The target was an AbrB/MazE/SpoVT family DNA-binding domain-containing protein from Actinomycetota.

Its sequence: MKANRAFRLLVAREGRGPAIFAPRDRLDRVEVVEIDSGESVLFWDLPPREARRLANALREDMALMEAADFLDAWRSAQE

The starting nanobody, numbered sequentially along its chain: EVQLVESGGGLVQPGGSLTLSCAASGFTISTYDMAWYRQAPGKKRELVAGIDEDGSTNYDDSVKGRFTISRDNAKNSVYLQMNSLRAEDTAVYYCARVLFLGDGKLILVWGQGTLVTVSS

In silico complex, binder last:
């Protein structure tokens, strides 16, 4: 089973003010949840550019990797 | 299958040169930062050289001026040109797919490594 059949990628904004101001302290939440349980299995809070880069990398690997291999690789990447 | 495969390691005399290659398969490197690490016996794996998605490079001070990292996105490959090799450069060299995230980084994929031995 490919990881995108077992997990869902969520990207949510943790805004601290209107987006029209330079939101340098703004963090976006990037989260991977298990579809069957709704359990959050990975998450990060990152500035918007880094969150987009990470989300794109997660989305690519979720399409390419089996569910167990995906989770093992990304948990190890966090140290 | 997402994979990095290093090649080009070997035995070389001090002052010699080697070119290491890293071929990526199962993904495209163009949107990732890439790096070379090395691990000498009994030591921690250490960053040698990095290259971001825009081609900007960084080097450990011990190799600056002697080593050059490059990327060829069309060939899905990363290279390390090593010149003026010294005994202390002896290590297993690893290619890595990374994301540099400001103050931190994620190391997403490791290669299997290629051994470089610098000895007379």

Every structure and binding outcome here came from computation, and none from measurement.

## Candidate 1

The replacements Gly26→Ala/Leu101→Asn were predicted to be strongly affinity-reducing. In the starting design, our first template, Gly26 only grazed the target's Leu64, while Leu101 in CDR3 lay against its Leu46 and Glu50. The candidate could not be placed reliably on the target. Putting a polar amide on a hydrophobic contact seemed the likelier cause, though the two replacements were not separated.

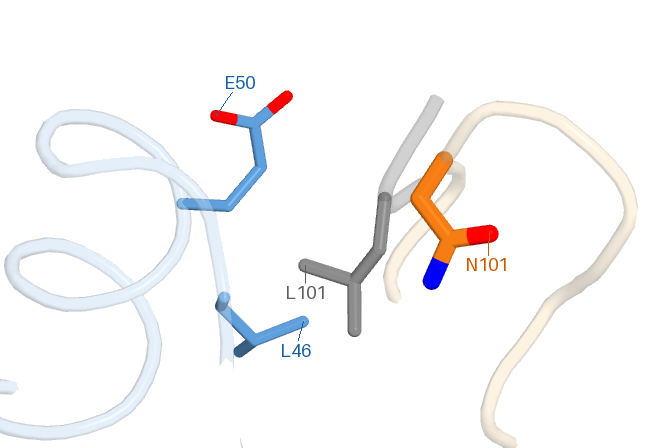
Leu101→Asn, overlaid on the template's pose near target Leu46 and Glu50, with the old side chain gray, the new one orange and target residues blue. Dashes in these pictures mark polar contacts in a single prediction; the text counts only contacts that most of the models share.

## Candidate 2

Under Val98→Ala, predicted binding to the target was better. Neither side chain made a lasting target contact from this CDR3 position, so the contacts did not explain the gain. Perhaps the smaller residue let the loop settle more comfortably. This candidate became the template.

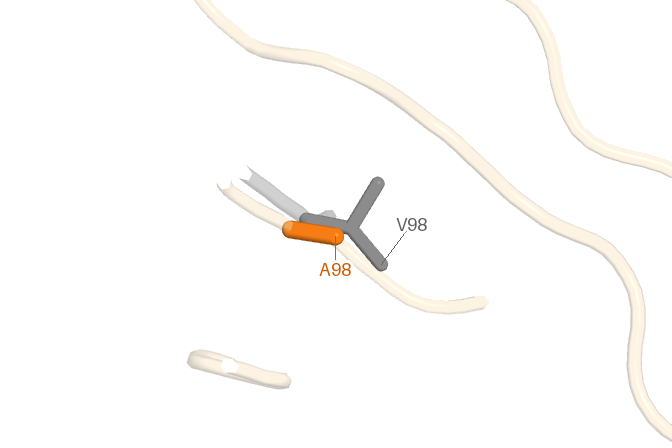
Val98→Ala, with no target residue near enough to be drawn.

## Candidate 3

Introducing Tyr32→Val/Ile107→Val into the binder sharply lowered its computed affinity. Tyr32 in CDR1 had rested on target Ala57 and hydrogen-bonded to target Glu60, and Ile107 had shared a backbone-to-backbone hydrogen bond with target Ala77. No dependable pose emerged afterwards. Since valine could still offer the same backbone at 107, suspicion fell mainly on the loss of the ring at 32.

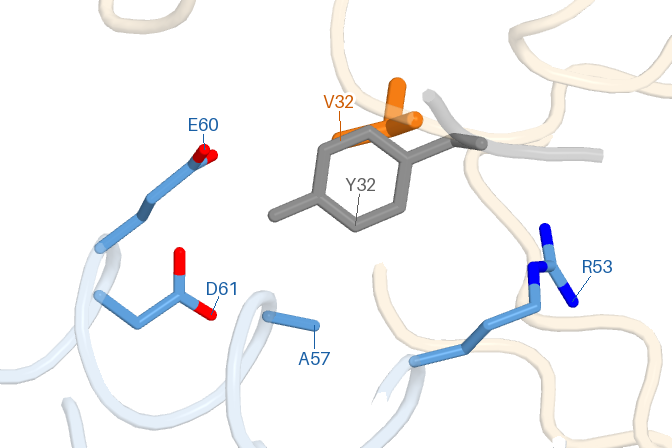
Tyr32→Val beside target Arg53, Ala57, Glu60 and Asp61.

## Candidate 4

For Leu106→Asp, the prediction flagged a steep drop in affinity. This CDR3 leucine had nestled against the target's Trp44, Ala77 and Gln78, and with aspartate the binding mode became uncertain. Burying a carboxylate costs it its surrounding water, and this largely nonpolar patch probably offered little in return.

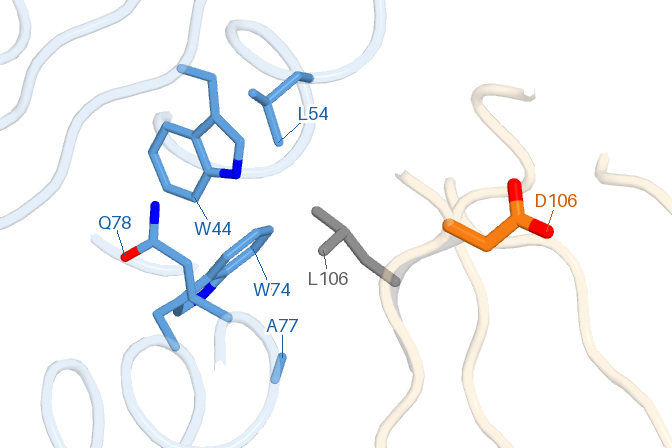
Leu106→Asp among target Trp44, Leu54, Trp74, Ala77 and Gln78.

## Candidate 5

The pair Tyr32→Phe/Leu108→Ser was modelled as affinity-enhancing. Phe32 stayed on target Ala57 while giving up the hydrogen bond to Glu60, suggesting that the ring mattered more than its hydroxyl. Ser108, though small and polar, still leaned on target Trp74 as leucine had.

The interface also shifted elsewhere. Binder Val2 gained contact with target Met65, and binder Leu106 with target Leu54. Binder Glu53 stopped packing against target Arg53, and binder Lys105 lost its packing and salt bridge with target Glu79. Neither replacement could claim the gain alone, and both went into the template.

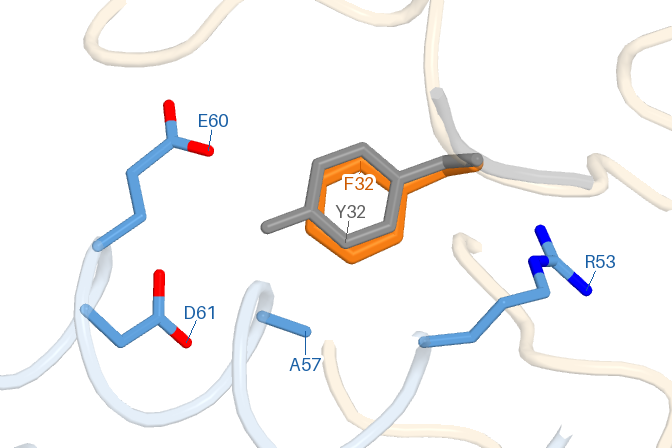
Tyr32→Phe beside target Arg53, Ala57, Glu60 and Asp61.

## Candidate 6

With Leu101→Tyr, modelled binding was far worse. Tyrosine met the same target residues as leucine, Leu46 and Glu50, so the contacts gave no clear reason. Its bulk or its hydroxyl might have been unwelcome, but this candidate could not distinguish the two.

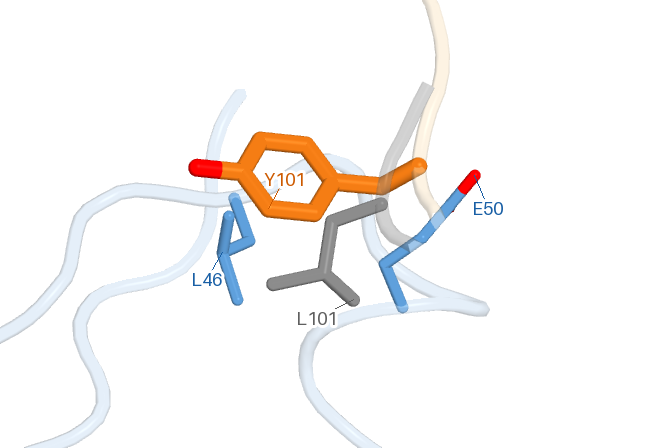
Leu101→Tyr next to target Leu46 and Glu50.

## Candidate 7

Putting Phe27→Tyr into CDR1 greatly reduced the expected affinity. Phenylalanine had skimmed the target's Glu60 and Leu64, and tyrosine skimmed its Asp61 and Leu64. Binder Thr31 even gained a hydrogen bond to target Glu60. These changes left the loss unexplained, but they showed that an extra hydrogen bond was no guarantee of a better design.

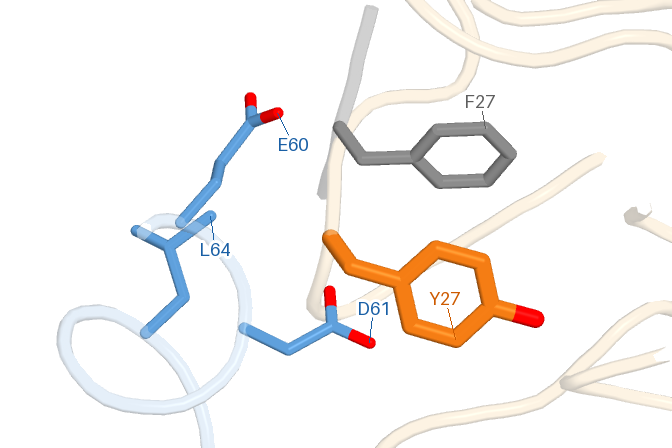
Phe27→Tyr near target Glu60, Asp61 and Leu64.

## Candidate 8

For Leu101→Phe/Gly102→Ser, predicted affinity went up. Phe101 took over leucine's place against target Leu46 and Glu50. Ser102 kept glycine's backbone hydrogen bond to that glutamate and added one from its side chain, plausibly steadying CDR3.

The credit could not be divided, and both replacements joined the template. Still, a ring was evidently acceptable at 101, at least beside serine, which pointed to the hydroxyl as tyrosine's problem in candidate 6.

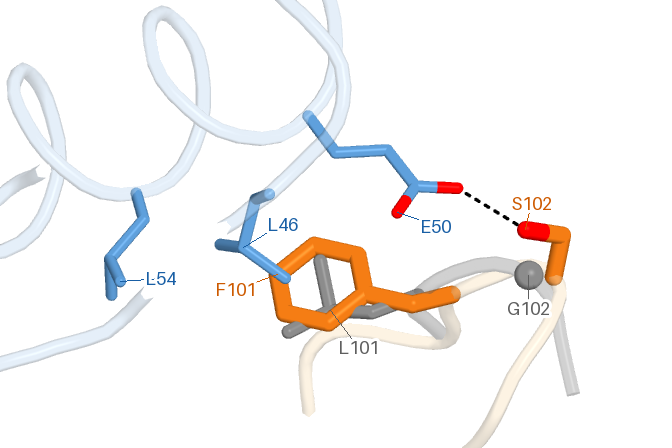
Leu101→Phe/Gly102→Ser with target Leu46, Glu50 and Leu54.

## Candidate 9

Leu99→Ile/Leu106→Ile came out of the computation as severely affinity-reducing. At binder position 99, isoleucine retained the contacts with target Arg53 and Leu54 but lost Trp74. At 106, it retained target Trp44, Leu54 and Ala77 but traded Gln78 for Trp74. Isoleucine is about as hydrophobic as leucine but branches closer to the backbone, so shape appeared to matter at one or both positions.

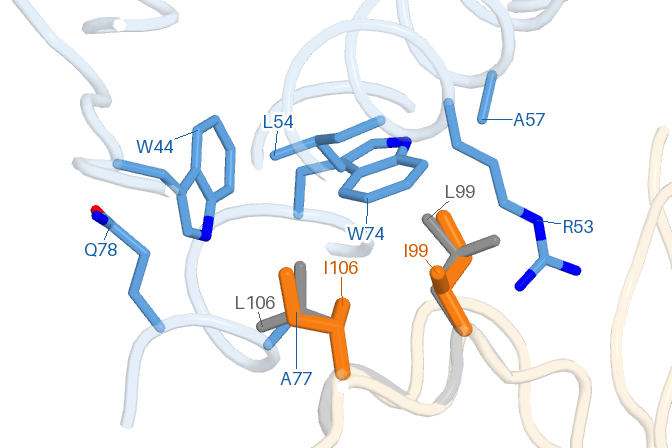
Leu99→Ile/Leu106→Ile among target Trp44, Arg53, Leu54, Trp74, Ala77 and Gln78.

## Candidate 10

Under Asp33→Arg, binding was predicted to be much weaker. The CDR1 aspartate had formed a salt bridge with target Arg53, and the candidate had no convincing bound arrangement. Reversing the charge most likely turned an attraction into a repulsion.

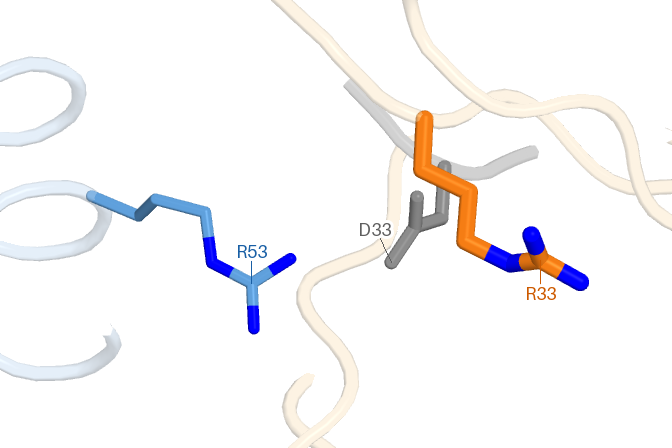
Asp33→Arg next to target Arg53.

## Candidate 11

Bringing Phe101→Ile/Ser108→Asp into the binder cut its modelled affinity heavily. The template had held Phe101 against target Leu46 and Glu50, and Ser108 against target Trp74, whereas the candidate could not be positioned with confidence. A poorer fit at 101, a charge against the tryptophan, or both could have been responsible.

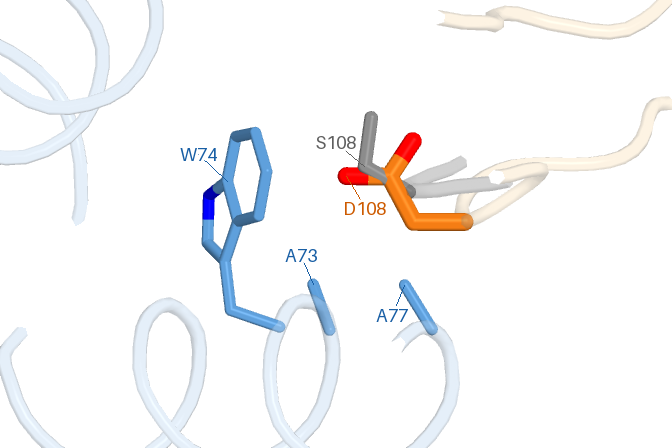
Ser108→Asp near target Ala73, Trp74 and Ala77.

## Candidate 12

The prediction for Phe101→Leu/Leu106→Ile marked affinity as down. Leu101 still reached target Glu50 but no longer Leu46. Ile106 kept target Leu54 and picked up Trp74, while letting go of Trp44, Ala77 and Gln78. Thinner packing at both sites was a reasonable explanation, although neither replacement was tested alone on this template.

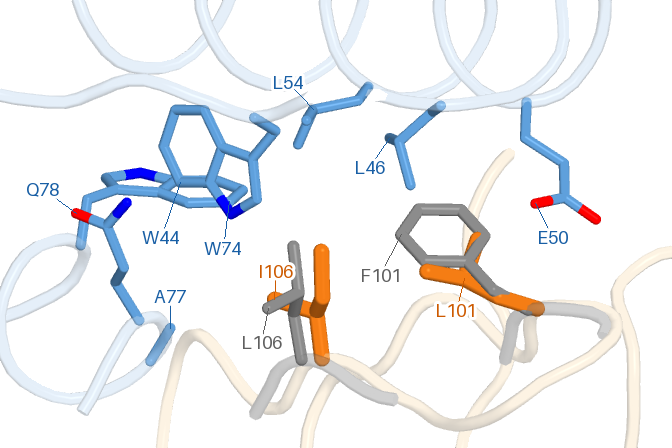
Phe101→Leu/Leu106→Ile with target Trp44, Leu46, Glu50, Leu54, Trp74, Ala77 and Gln78.

## Candidate 13

Asp33→Lys/Ser102→His was computed to be strongly affinity-reducing. Asp33 had paired with target Arg53, and Ser102 had hydrogen-bonded to target Glu50, but the new complex was too uncertain to read. A positive charge at 33 echoed candidate 10 and might have sufficed for the loss, leaving histidine's effect unknown.

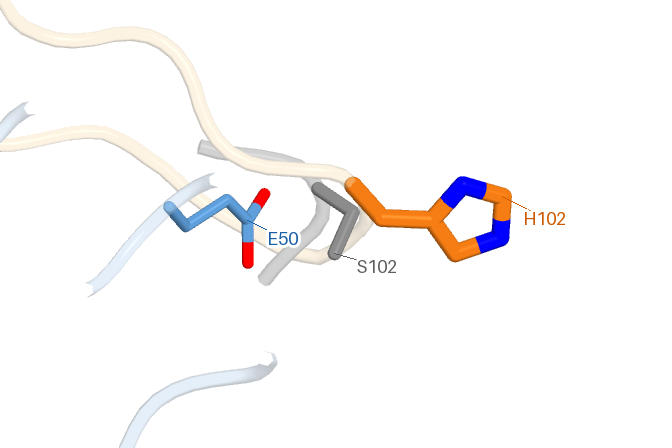
Ser102→His beside target Glu50.

## Candidate 14

With Gly26→Asn/Ser102→Gln, expected binding was essentially unaffected. Asn26 brushed target Leu64 just as glycine had. Gln102 preserved the backbone hydrogen bond to target Glu50 but lacked serine's side-chain bond, which therefore looked dispensable, unless Asn26 compensated. The template stayed as it was.

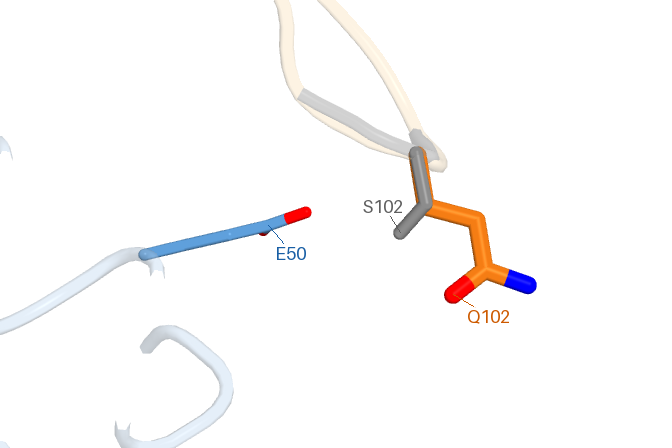
Ser102→Gln beside target Glu50.

## Candidate 15

Introducing Phe32→Glu/Phe101→Asn lowered the binder's predicted affinity by a wide margin. The ring at 32 had covered target Ala57, and the ring at 101 had lain on target Leu46 and Glu50. Without them, no trustworthy pose remained. Both replacements removed hydrophobic surface, and the new glutamate may also have been repelled by the target's Glu60.

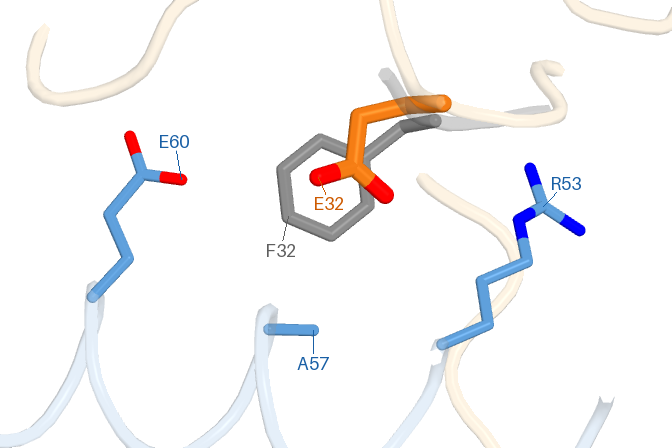
Phe32→Glu, overlaid on the template's pose near target Arg53, Ala57 and Glu60.

## Candidate 16

For Ile107→Val, computed affinity stayed roughly flat. Isoleucine had made only glancing contact with target Ala73 and Ala77, and valine did likewise while also grazing Ser76. The replacement was not carried forward. Its neutrality, albeit on a later template, supported blaming Tyr32→Val for the loss in candidate 3.

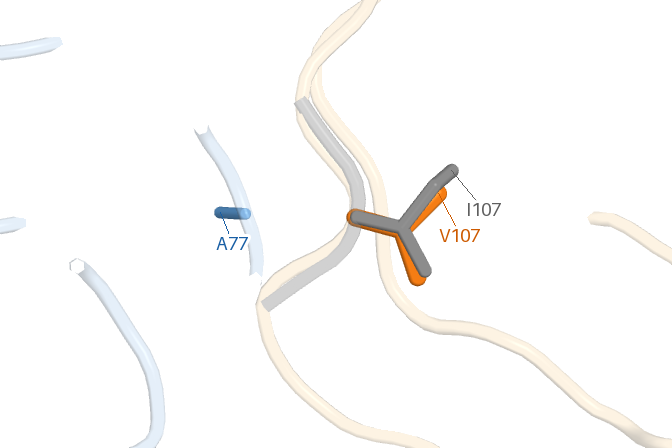
Ile107→Val near target Ala77.

## Candidate 17

Leu99→Tyr was predicted to be sharply affinity-reducing. Leucine had fitted against the target's Arg53, Leu54 and Trp74, and with tyrosine the binder found no well-defined position. The larger, hydroxyl-bearing ring probably could not be accommodated in that space.

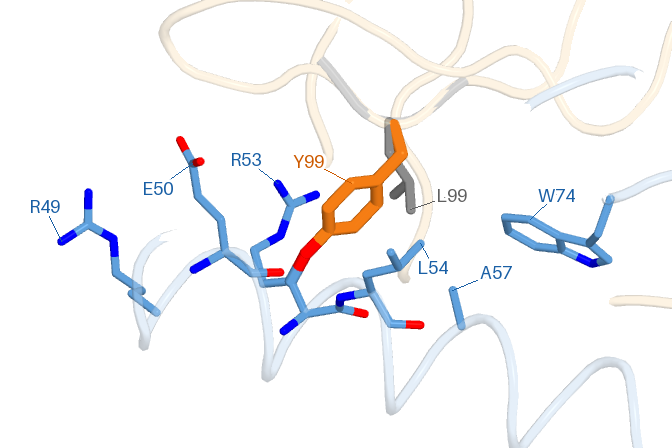
Leu99→Tyr among target Arg49, Glu50, Arg53, Leu54, Ala57 and Trp74.

## The resulting design

The best design overall was candidate 8, carrying Tyr32→Phe/Val98→Ala/Leu101→Phe/Gly102→Ser/Leu108→Ser. Its predicted binding was far better than the starting nanobody's, and its interface was modelled with confidence.

Its sequence: EVQLVESGGGLVQPGGSLTLSCAASGFTISTFDMAWYRQAPGKKRELVAGIDEDGSTNYDDSVKGRFTISRDNAKNSVYLQMNSLRAEDTAVYYCARALFFSDGKLISVWGQGTLVTVSS

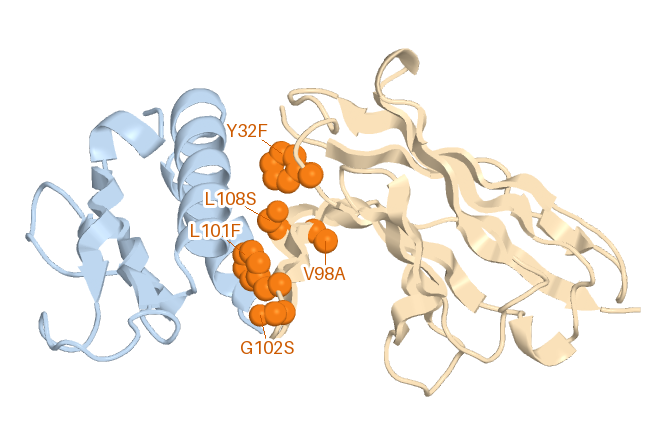
The whole final complex, with the target pale blue, the binder pale orange and the side chains that differ from the start as orange spheres.

So what did this target want from a binder? The predictions favored a well-fitted hydrophobic CDR3, with Leu99 on target Arg53, Leu54 and Trp74, Phe101 on target Leu46 and Glu50, and Leu106 on target Trp44, Leu54, Ala77 and Gln78. In CDR1, they favored an aromatic ring at 32 over target Ala57 and aspartate at 33 opposite target Arg53.

Polar contacts completed the interface. That same arginine formed a salt bridge with binder Glu53 and a backbone hydrogen bond with binder Thr31, while binder Arg97 paired with target Asp61, though these binder positions were never varied. At 102, the backbone bond to target Glu50 persisted with glycine, serine or glutamine. Alanine was preferred to valine at 98, serine was acceptable at 108, and 26 and 107 allowed some variation.

The predictions argued against a positive charge at binder position 33, aspartate at 106, and tyrosine at 27, 99 or 101. Less directly, through paired replacements, they also discouraged losing the ring at 32, asparagine at 101, aspartate at 108, and isoleucine at 99, 101 or 106, where a side chain seemed to need the right shape as well as hydrophobicity.